The target is a bacterial DUF5615 domain-containing protein.

Target sequence: MRILIDMNLSPRWVEFFQKNDIEAIHWMKVGRPNDADKVIFQFASANDYIVFTNDLDFGAILAATQAKSPSVFQLKSQDLLPDAIGEIVVRCLNQYKNYIEEGSLITFDINKIRVRILPLK

Starting nanobody (numbered sequentially along the chain): EVQLLESGGGEVQPGGSLRLSCAASGFTFSSYNMHWYRQAPGKQREWVSTITSDLITWYAESVKGRFTISRDNAKNTLYLQMSSLRAEDTAVYYCARRHDDRFYSYVWGQGTLVTVKP

Here is the predicted structure of the unmutated complex.
């Protein structure tokens, strides 16, 4: 499982995922801070990364393009740091691994997890 | 059966150059995105570069401008031209292709060692 961390999220997520045996890279190590979301998606799809983000626009891109990948893990939490939500995020990634491997949008709210199979309608 | 065999590693001085090759067999090479990864001693394997079937390329920031990925679909071979090598480039270099049966899982070569002398 390989995670691409969006520019809007802390690079501390890289170390956190690595401690949990999950490969992760932050977009700052790949591209530019102001790259368009489409560029991030193209990279994630070509390189088989799960997009890890708090940006709701990725759902709209998935719907508009009818893409089957990449899988997107979308945070809708008030607290976005691994110290606050990291354990639950890892449990969620493991619980929904099969959906992620099929291509899905996972919307993570600490009280509710929603899974939508790609492509979106 | 999918097979990937890296070659071209060796010892080089700082500022030197090497060209890595990855011979691919057992699949339609031209249809797949291909990747280079590396693993330094005591570190996790890290992404280096990607070339798609459409010849779109990406590079990790740490190698951008120094490394060039390419492919020869007629020879089923992936390349990494490395220049301006630094001590931190010392690692085992792997070529990789995605598994057909699983997203987010790769088929790996055995790796080729690159040593940049201090």
């Amino acid at each position: 499982m390989r995670i691409l961390i969006d520019m809007n999220l802390s690079p501390r997520w890289v170390e956190f995922f690595q401690k949990n045996d999950i490969e992760a890279i932050h977009w700052m190590k790949v591209g530019r801070p102001n790259d368009a979301d489409k560029v991030i998606f193209q990279f994630a799809s070509a390189n088989d990364y799960i997009v890890f983000t708090n940006d709701l626009d990725f759902g709209a891109i998935l719907a508009a393009t009818q893409a089957k990948s990449p899988s997107v893990f979308q945070l809708k939490s008030q607290d976005l740091l691994p110290d606050a939500i990291g354990e639950i995020v890892v449990r969620c990634l493991n619980q929904y691994k099969n959906y992620i491997e099929e291509g899905s949008l996972i919307t993570f709210d600490i009280n509710k997890i929603r899974v939508r199979i790609l492509p979106l309608k | 059966e999918v097979q990937l065999l890296e070659s071209g590693g060796g010892e080089v001085q700082p500022g030197g150059s090497l060209r890595l090759s990855c011979a691919a067999s057992g699949f339609t090479f031209s249809s797949y995105n291909m990747h280079w990864y590396r693993q330094a001693p005591g570190k996790q394997r890290e992404w280096v570069s990607t070339i798609t079937s459409d010849l779109i390329t990406w590079y990790a920031e740490s190698v951008k401008g120094r490394f060039t990925i390419s492919r020869d679909n007629a020879k089923n071979t992936l390349y990494l031209q490395m220049s301006s090598l630094r001590a931190e480039d010392t690692a085992v270099y792997y070529c990789a292709r995605r598994h057909d049966d699983r997203f987010y899982s790769y088929v790996w070569g055995q790796g080729t060692l690159v040593t940049v002398k201090p």

All structures and outcomes below were predicted by a model, not measured, so real binding may differ.

## Variant 1: Y104V and Y106D

Both changes replaced CDR3 tyrosines. Y104 lay against target D48, Y49, I50, I100 and E101 and hydrogen-bonded to S71, while Y106 bonded to target R2, D48 and the N47 backbone. Predicted affinity fell sharply, and the model could not place the nanobody reliably. Valine probably filled less space, and aspartate may have repelled target D48, but neither was tested alone.

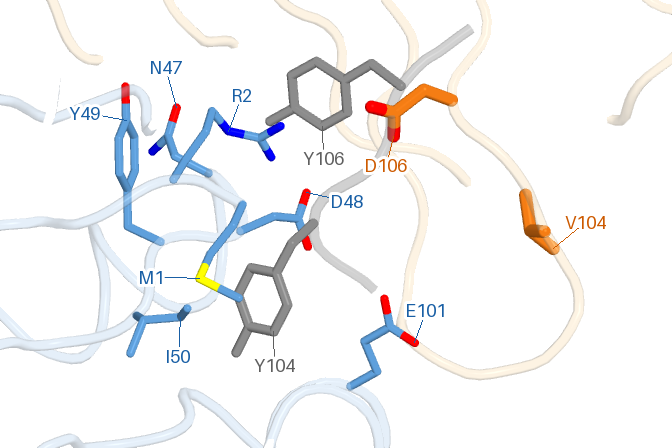
Y104V and Y106D overlaid on the earlier pose near target R2, D48 and I50, with old side chains gray, new ones orange and target residues blue. Each close-up shows one of several predicted models, with close polar atoms joined by dashes; the text counts only contacts that most of the models share.

## Variant 2: N33Y

N33, in CDR1, hydrogen-bonded to the backbone of target A46. With tyrosine there, the design was predicted to bind far worse than the start. No dependable complex emerged, perhaps because a large ring could not fit where the short amide met the helix.

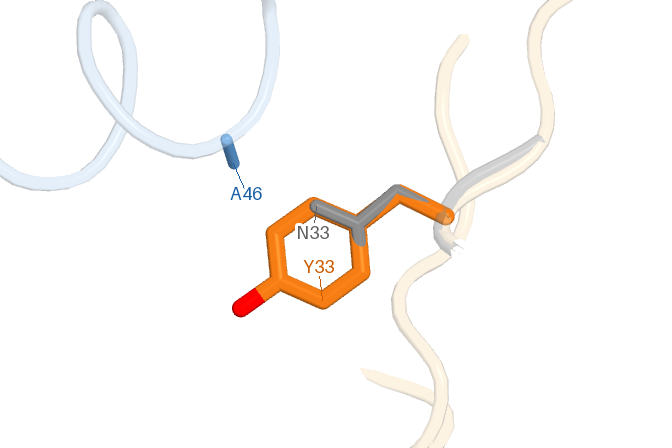
N33Y overlaid on the earlier pose beside target A46.

## Variant 3: T52N and R102L

T52 in CDR2 only grazed target A46, and R102 in CDR3 had no consistent partner. Predicted binding was far weaker than at the start, with no settled pose. Those sparse contacts did not explain the loss.

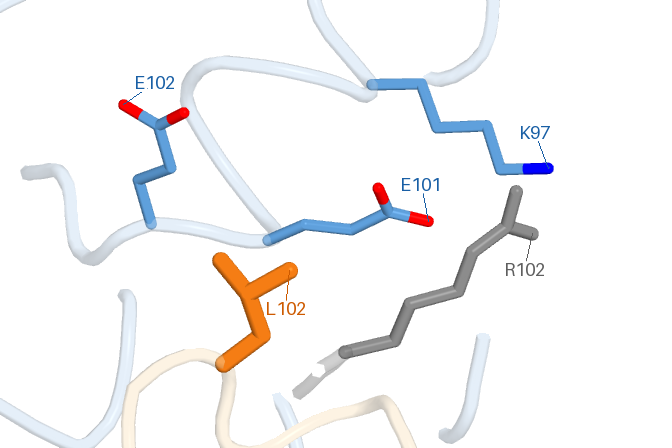
R102L near target K97, E101 and E102.

## Variant 4: Y104I

This change removed the ring that lay against target I50 and I100, along with the hydroxyl available to target S71. Predicted affinity was essentially unchanged, and the start remained the running best. I104 touched only target E101, while binder R102 replaced F103 against target E102. The tyrosine was apparently dispensable here, which cast suspicion on Y106D in variant 1.

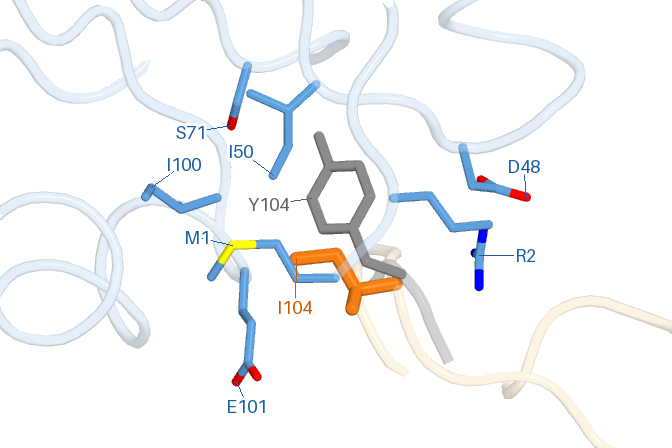
Y104I among target I50, S71, I100 and E101.

## Variant 5: S105E

S105, in CDR3, made only glancing contact with target R2. The glutamate variant was predicted to bind better and became the running best. E105 also just brushed R2, and binder F103 lost its contact with target E102. Longer-range attraction to the arginine may have helped, though no salt bridge appeared.

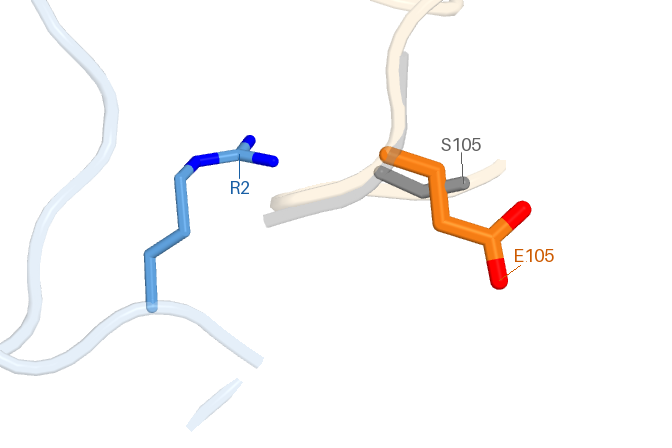
S105E beside target R2.

## Variant 6: Y104S and Y106H

In the running best, Y104 rested against target D48, I50 and E101, its backbone bonded to R2. Y106 lay along target R2 and D48, bonding to D48 and the N47 backbone. The two changes lowered predicted affinity steeply and left the pose uncertain. The smaller side chains probably covered too little of this surface.

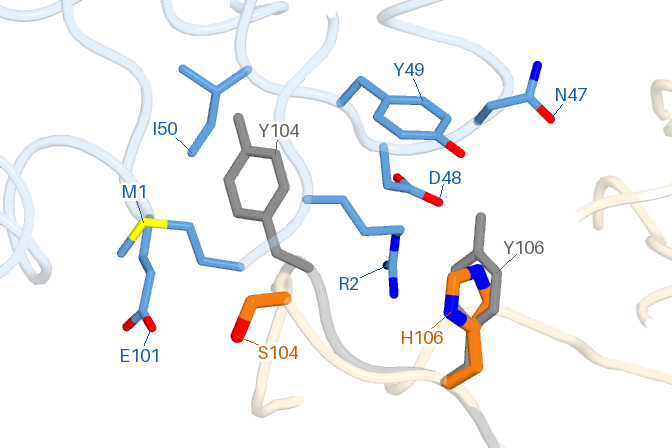
Y104S and Y106H overlaid on the earlier pose near target R2, D48 and I50.

## Variant 7: Y104F and Y106L

Here position 104 kept a ring for target I50, while 106 gave up the ring and hydroxyl that faced target R2 and D48. The design was predicted to bind far worse, with no reliable placement. Since 104 had tolerated isoleucine, leucine's inability to form side-chain hydrogen bonds at 106 was the likelier cause.

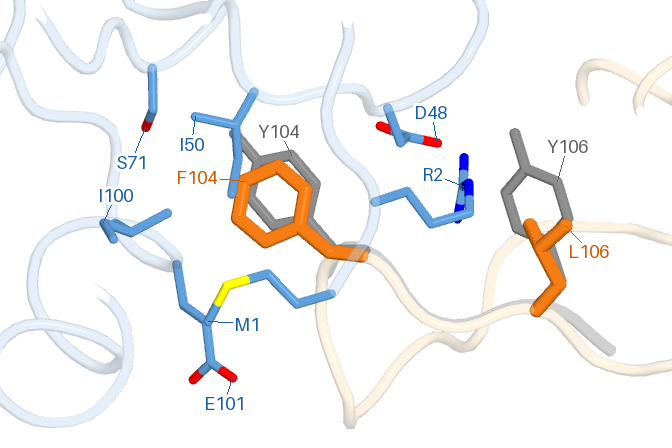
Y104F and Y106L with target R2, D48, I50 and I100.

## Variant 8: T52E and R98Y

T52 skimmed target A46, and R98 in CDR3 leaned on target D48. Predicted affinity dropped far below the running best, and no clear binding mode remained. Removing a positive charge beside D48 was a plausible cause, although the new glutamate could also have contributed.

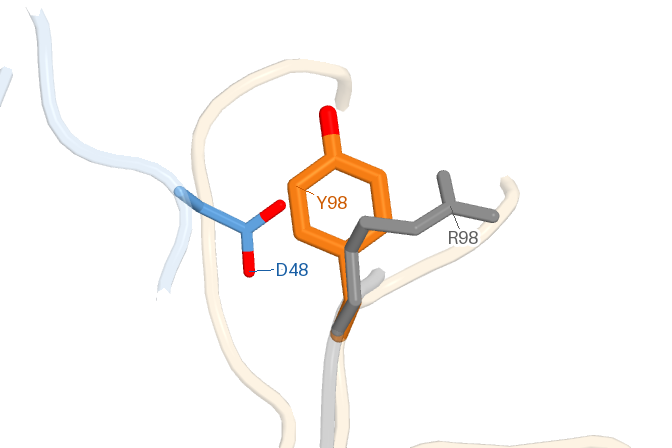
R98Y overlaid on the earlier pose beside target D48.

## Variant 9: R98Y and Y104K

This pair removed the arginine beside target D48 and put lysine where Y104 met target D48, I50 and E101. Predicted binding was again much worse, without a trustworthy pose. A charge at 104 apparently could not stand in for R98, and it may have suited nonpolar I50 poorly.

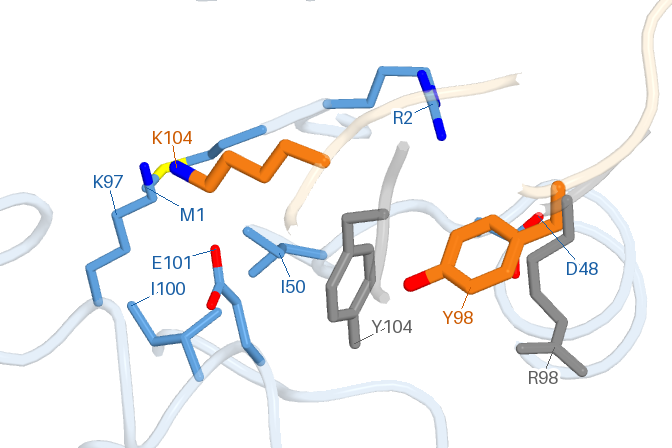
R98Y and Y104K overlaid on the earlier pose near target D48, I50 and E101.

## Variant 10: Y59T and Y104F

Y59 in CDR2 scarcely reached target V30, while Y104 sat against target D48, I50 and E101. Predicted affinity rose, and both changes were carried forward. F104 settled against target M1, R2, I50 and I100, and binder Y106 gained a hydrogen bond to R2. These largely nonpolar neighbours plausibly suited phenylalanine, but its effect could not be separated from that of Y59T.

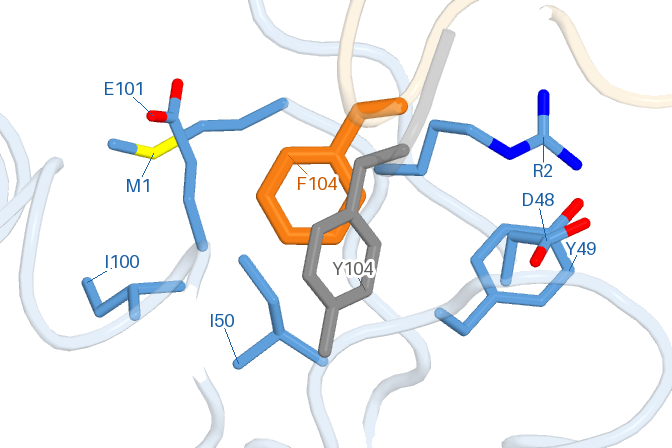
Y104F among target M1, R2, I50 and I100.

## Variant 11: F103R and F104Y

In CDR3, F103 lay against target E101, and F104 against target M1, R2, I50 and I100. With arginine at 103 and tyrosine back at 104, the design was predicted to bind better and became the running best.

R103 hydrogen-bonded to target S69 and, through its backbone, to E101. Y104 contacted target D48, Y49, I50 and I100 and bonded to the S71 backbone. Framework Y37 gained a bond to target Y49, while those from binder K64 to target V30 and binder Y106 to target D48 disappeared. The new polar contacts probably outweighed these losses, though neither change was isolated.

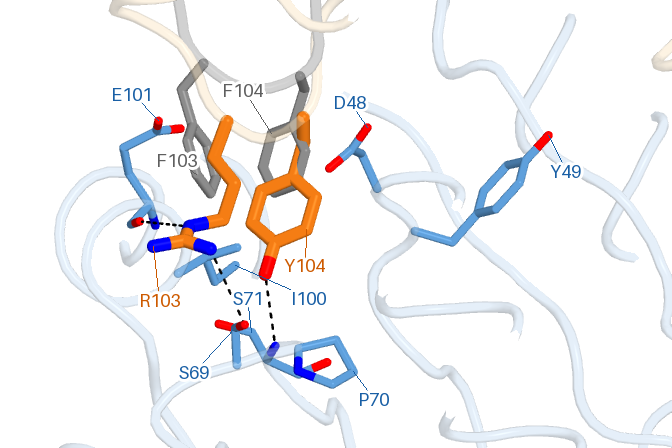
F103R and F104Y with target Y49, S69, S71 and E101.

## Variant 12: R102Y and R103V

R102 lightly touched target E101, and R103 bonded to target S69 and E101. Replacing both lowered predicted affinity. Y102 remained peripheral, and V103 kept the backbone bond to E101 but lost S69, although binder Y106 regained its bond to target D48. The missing S69 bond, or less positive charge near E101, may have been responsible.

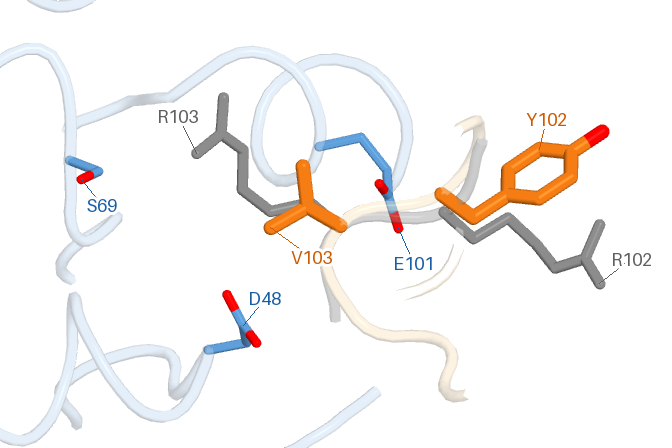
R102Y and R103V near target D48, S69 and E101.

## Variant 13: R103F and Y106R

These changes replaced the arginine bonded to target S69 and the tyrosine spanning target R2, N47 and D48. Predicted binding weakened greatly. F103 only brushed target D48 and E101. R106 kept the N47 backbone bond and formed a salt bridge with D48, but sat close to the positive R2. That repulsion and the lost bonds at 103 probably cost more than the bridge returned.

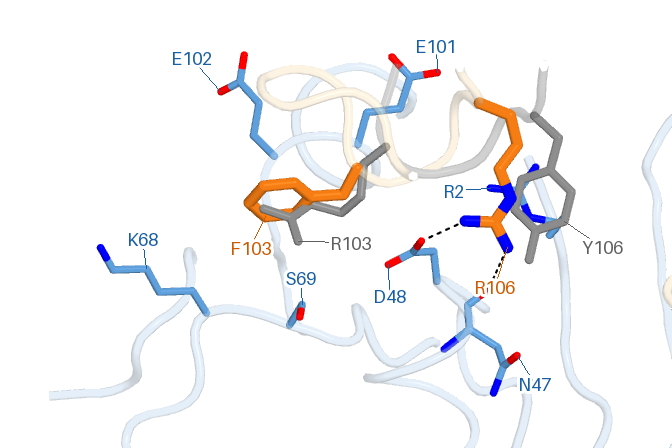
R103F and Y106R with target R2, D48, S69 and E101.

## Variant 14: R98G and Y104F

R98 formed a salt bridge with target D48, and Y104 bonded to the target S71 backbone. The variant was predicted to bind far worse, and its position on the target was unresolved. Phenylalanine at 104 had been accommodated in variant 10, so losing R98 was the stronger suspect.

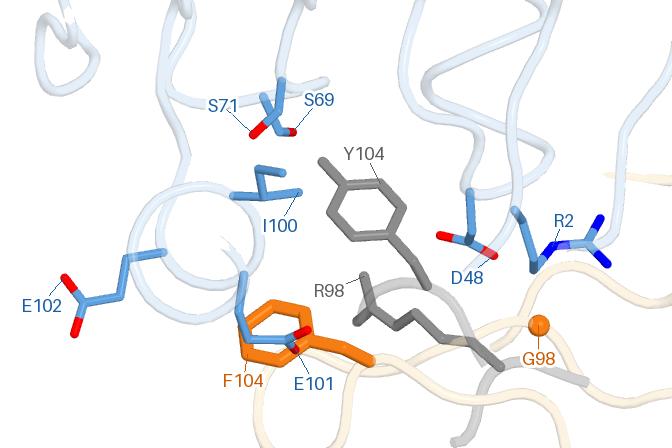
R98G and Y104F overlaid on the earlier pose near target D48, S71 and I100.

## Variant 15: E105G

E105 sat at the fringe of target M1, R2 and K97. Glycine brought a large fall in predicted affinity. G105 had no lasting contact, and the framework also suffered: Y37 lost target Y49, Q44 lost target Q18, and W47 lost target I25. Glycine may have loosened CDR3 while removing a charge that complemented R2 and K97.

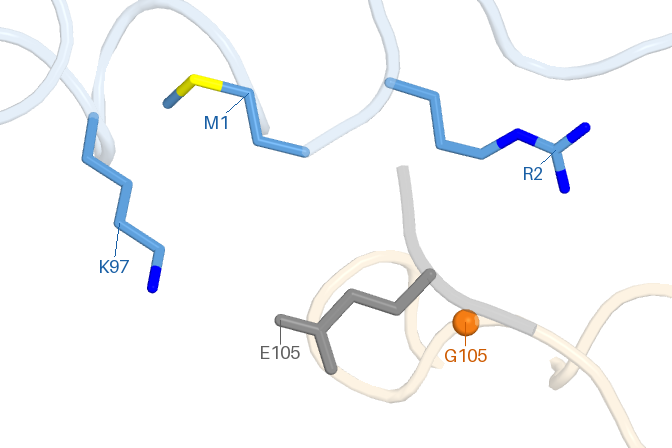
E105G near target M1, R2 and K97.

## Variant 16: Y106Q

Y106 lay across target R2 and D48, hydrogen-bonding to R2 and the N47 backbone. With this single change, predicted affinity plunged and no convincing pose remained. Glutamine can also form hydrogen bonds, so the ring's shape and reach probably mattered too.

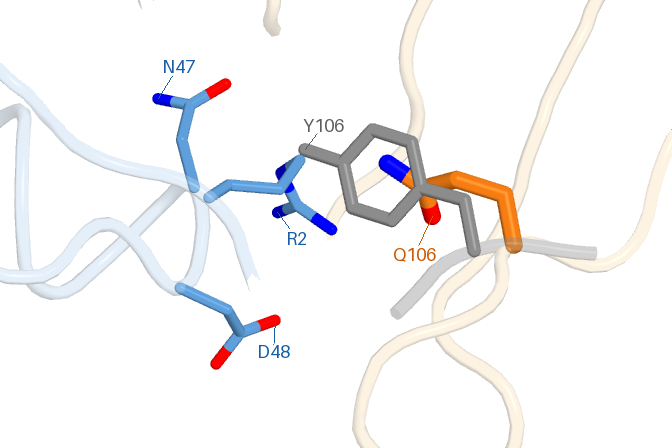
Y106Q with target R2, N47 and D48.

## Variant 17: N33L and H35S

In CDR1, N33 bonded to the target A46 backbone, and H35 touched and bonded to target N47. The pair was predicted to bind much worse, and the model found no firm placement. Leucine's side chain cannot hydrogen-bond and serine may have been too short, so both links to this helix were probably lost.

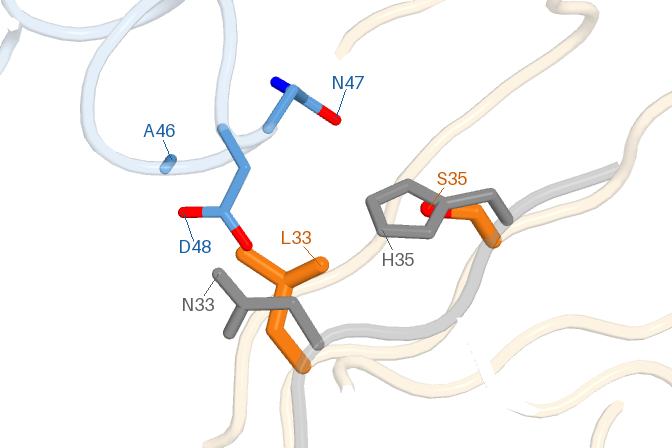
N33L and H35S beside target A46, N47 and D48.

## Variant 18: E105I and Y106L

E105 bordered target M1, R2 and K97, while Y106 engaged target R2, N47 and D48. Making both aliphatic cut predicted affinity heavily. I105 grazed target R2 and E101, and L106 retained only R2. Binder R102 gained a salt bridge to target E101, but R98 lost its own to D48. Nonpolar side chains seemed a poor match for this charged patch.

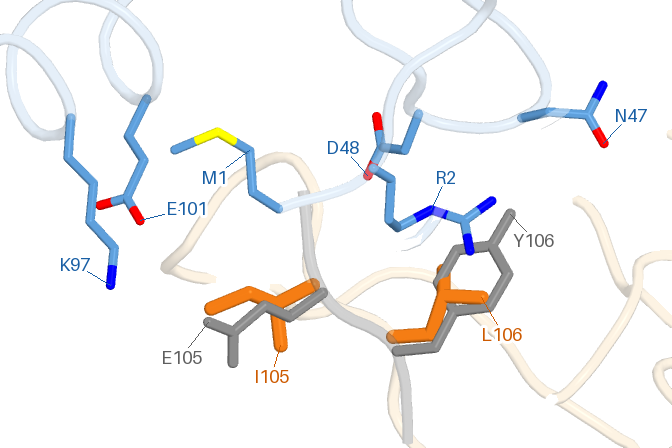
E105I and Y106L near target R2, D48, K97 and E101.

## Variant 19: R103Y and Y104F

R103 bonded to target S69 and E101, and Y104 to the target S71 backbone. Predicted binding was far worse than for the running best. Y103 merely rested on E101, while F104 contacted target M1, I50, I100 and E101, its backbone bonding to R2. Binder Y37 lost its bonds to target R2 and Y49, and R98 its salt bridge, suggesting that a shifted loop disturbed the wider polar network.

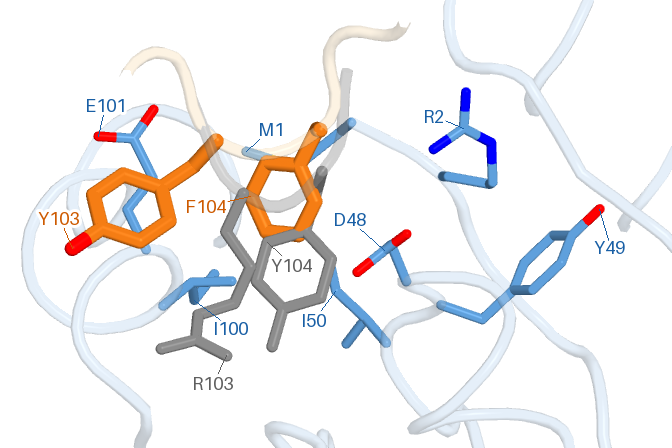
R103Y and Y104F among target M1, R2, I50 and E101.

## What the predictions favor

The best design was variant 11, which carried Y59T, F103R and S105E and was predicted to bind far better than the start.

Final sequence: EVQLLESGGGEVQPGGSLRLSCAASGFTFSSYNMHWYRQAPGKQREWVSTITSDLITWTAESVKGRFTISRDNAKNTLYLQMSSLRAEDTAVYYCARRHDDRRYEYVWGQGTLVTVKP

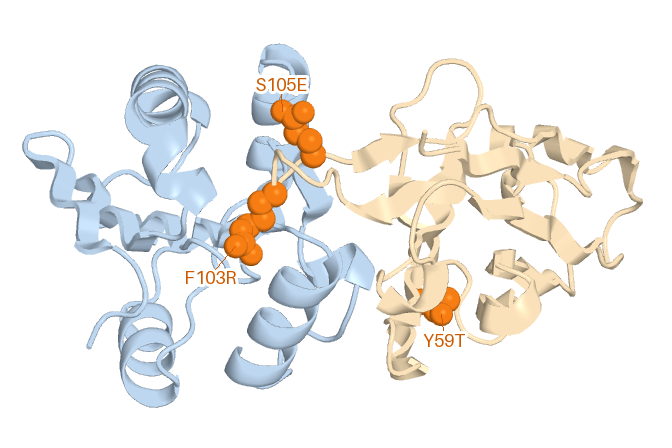
The whole final complex, with the target pale blue, the nanobody pale orange and side chains that differ from the start as orange spheres.

The predictions favored a CDR3 matched to the opposite charges of target R2 and D48: arginine at 98 to pair with D48, glutamate at 105 near R2, and tyrosine at 106 across both. Every variant that replaced R98 or Y106 fared far worse, although R98 was never changed alone. Position 104 was more tolerant, accepting isoleucine or phenylalanine in some settings, but the best combination had tyrosine there and arginine at 103, reaching the target loop at S71 and S69.

Outside CDR3, the polar binder residues N33, H35 and T50 held target A46 and N47, and Y37 bonded to target R2 and Y49. Binder W47 and W58 covered the surface around target F43, though neither was varied. The predictions argued against bulky replacements for N33, glycine at 105, and a charged or aliphatic residue at 106.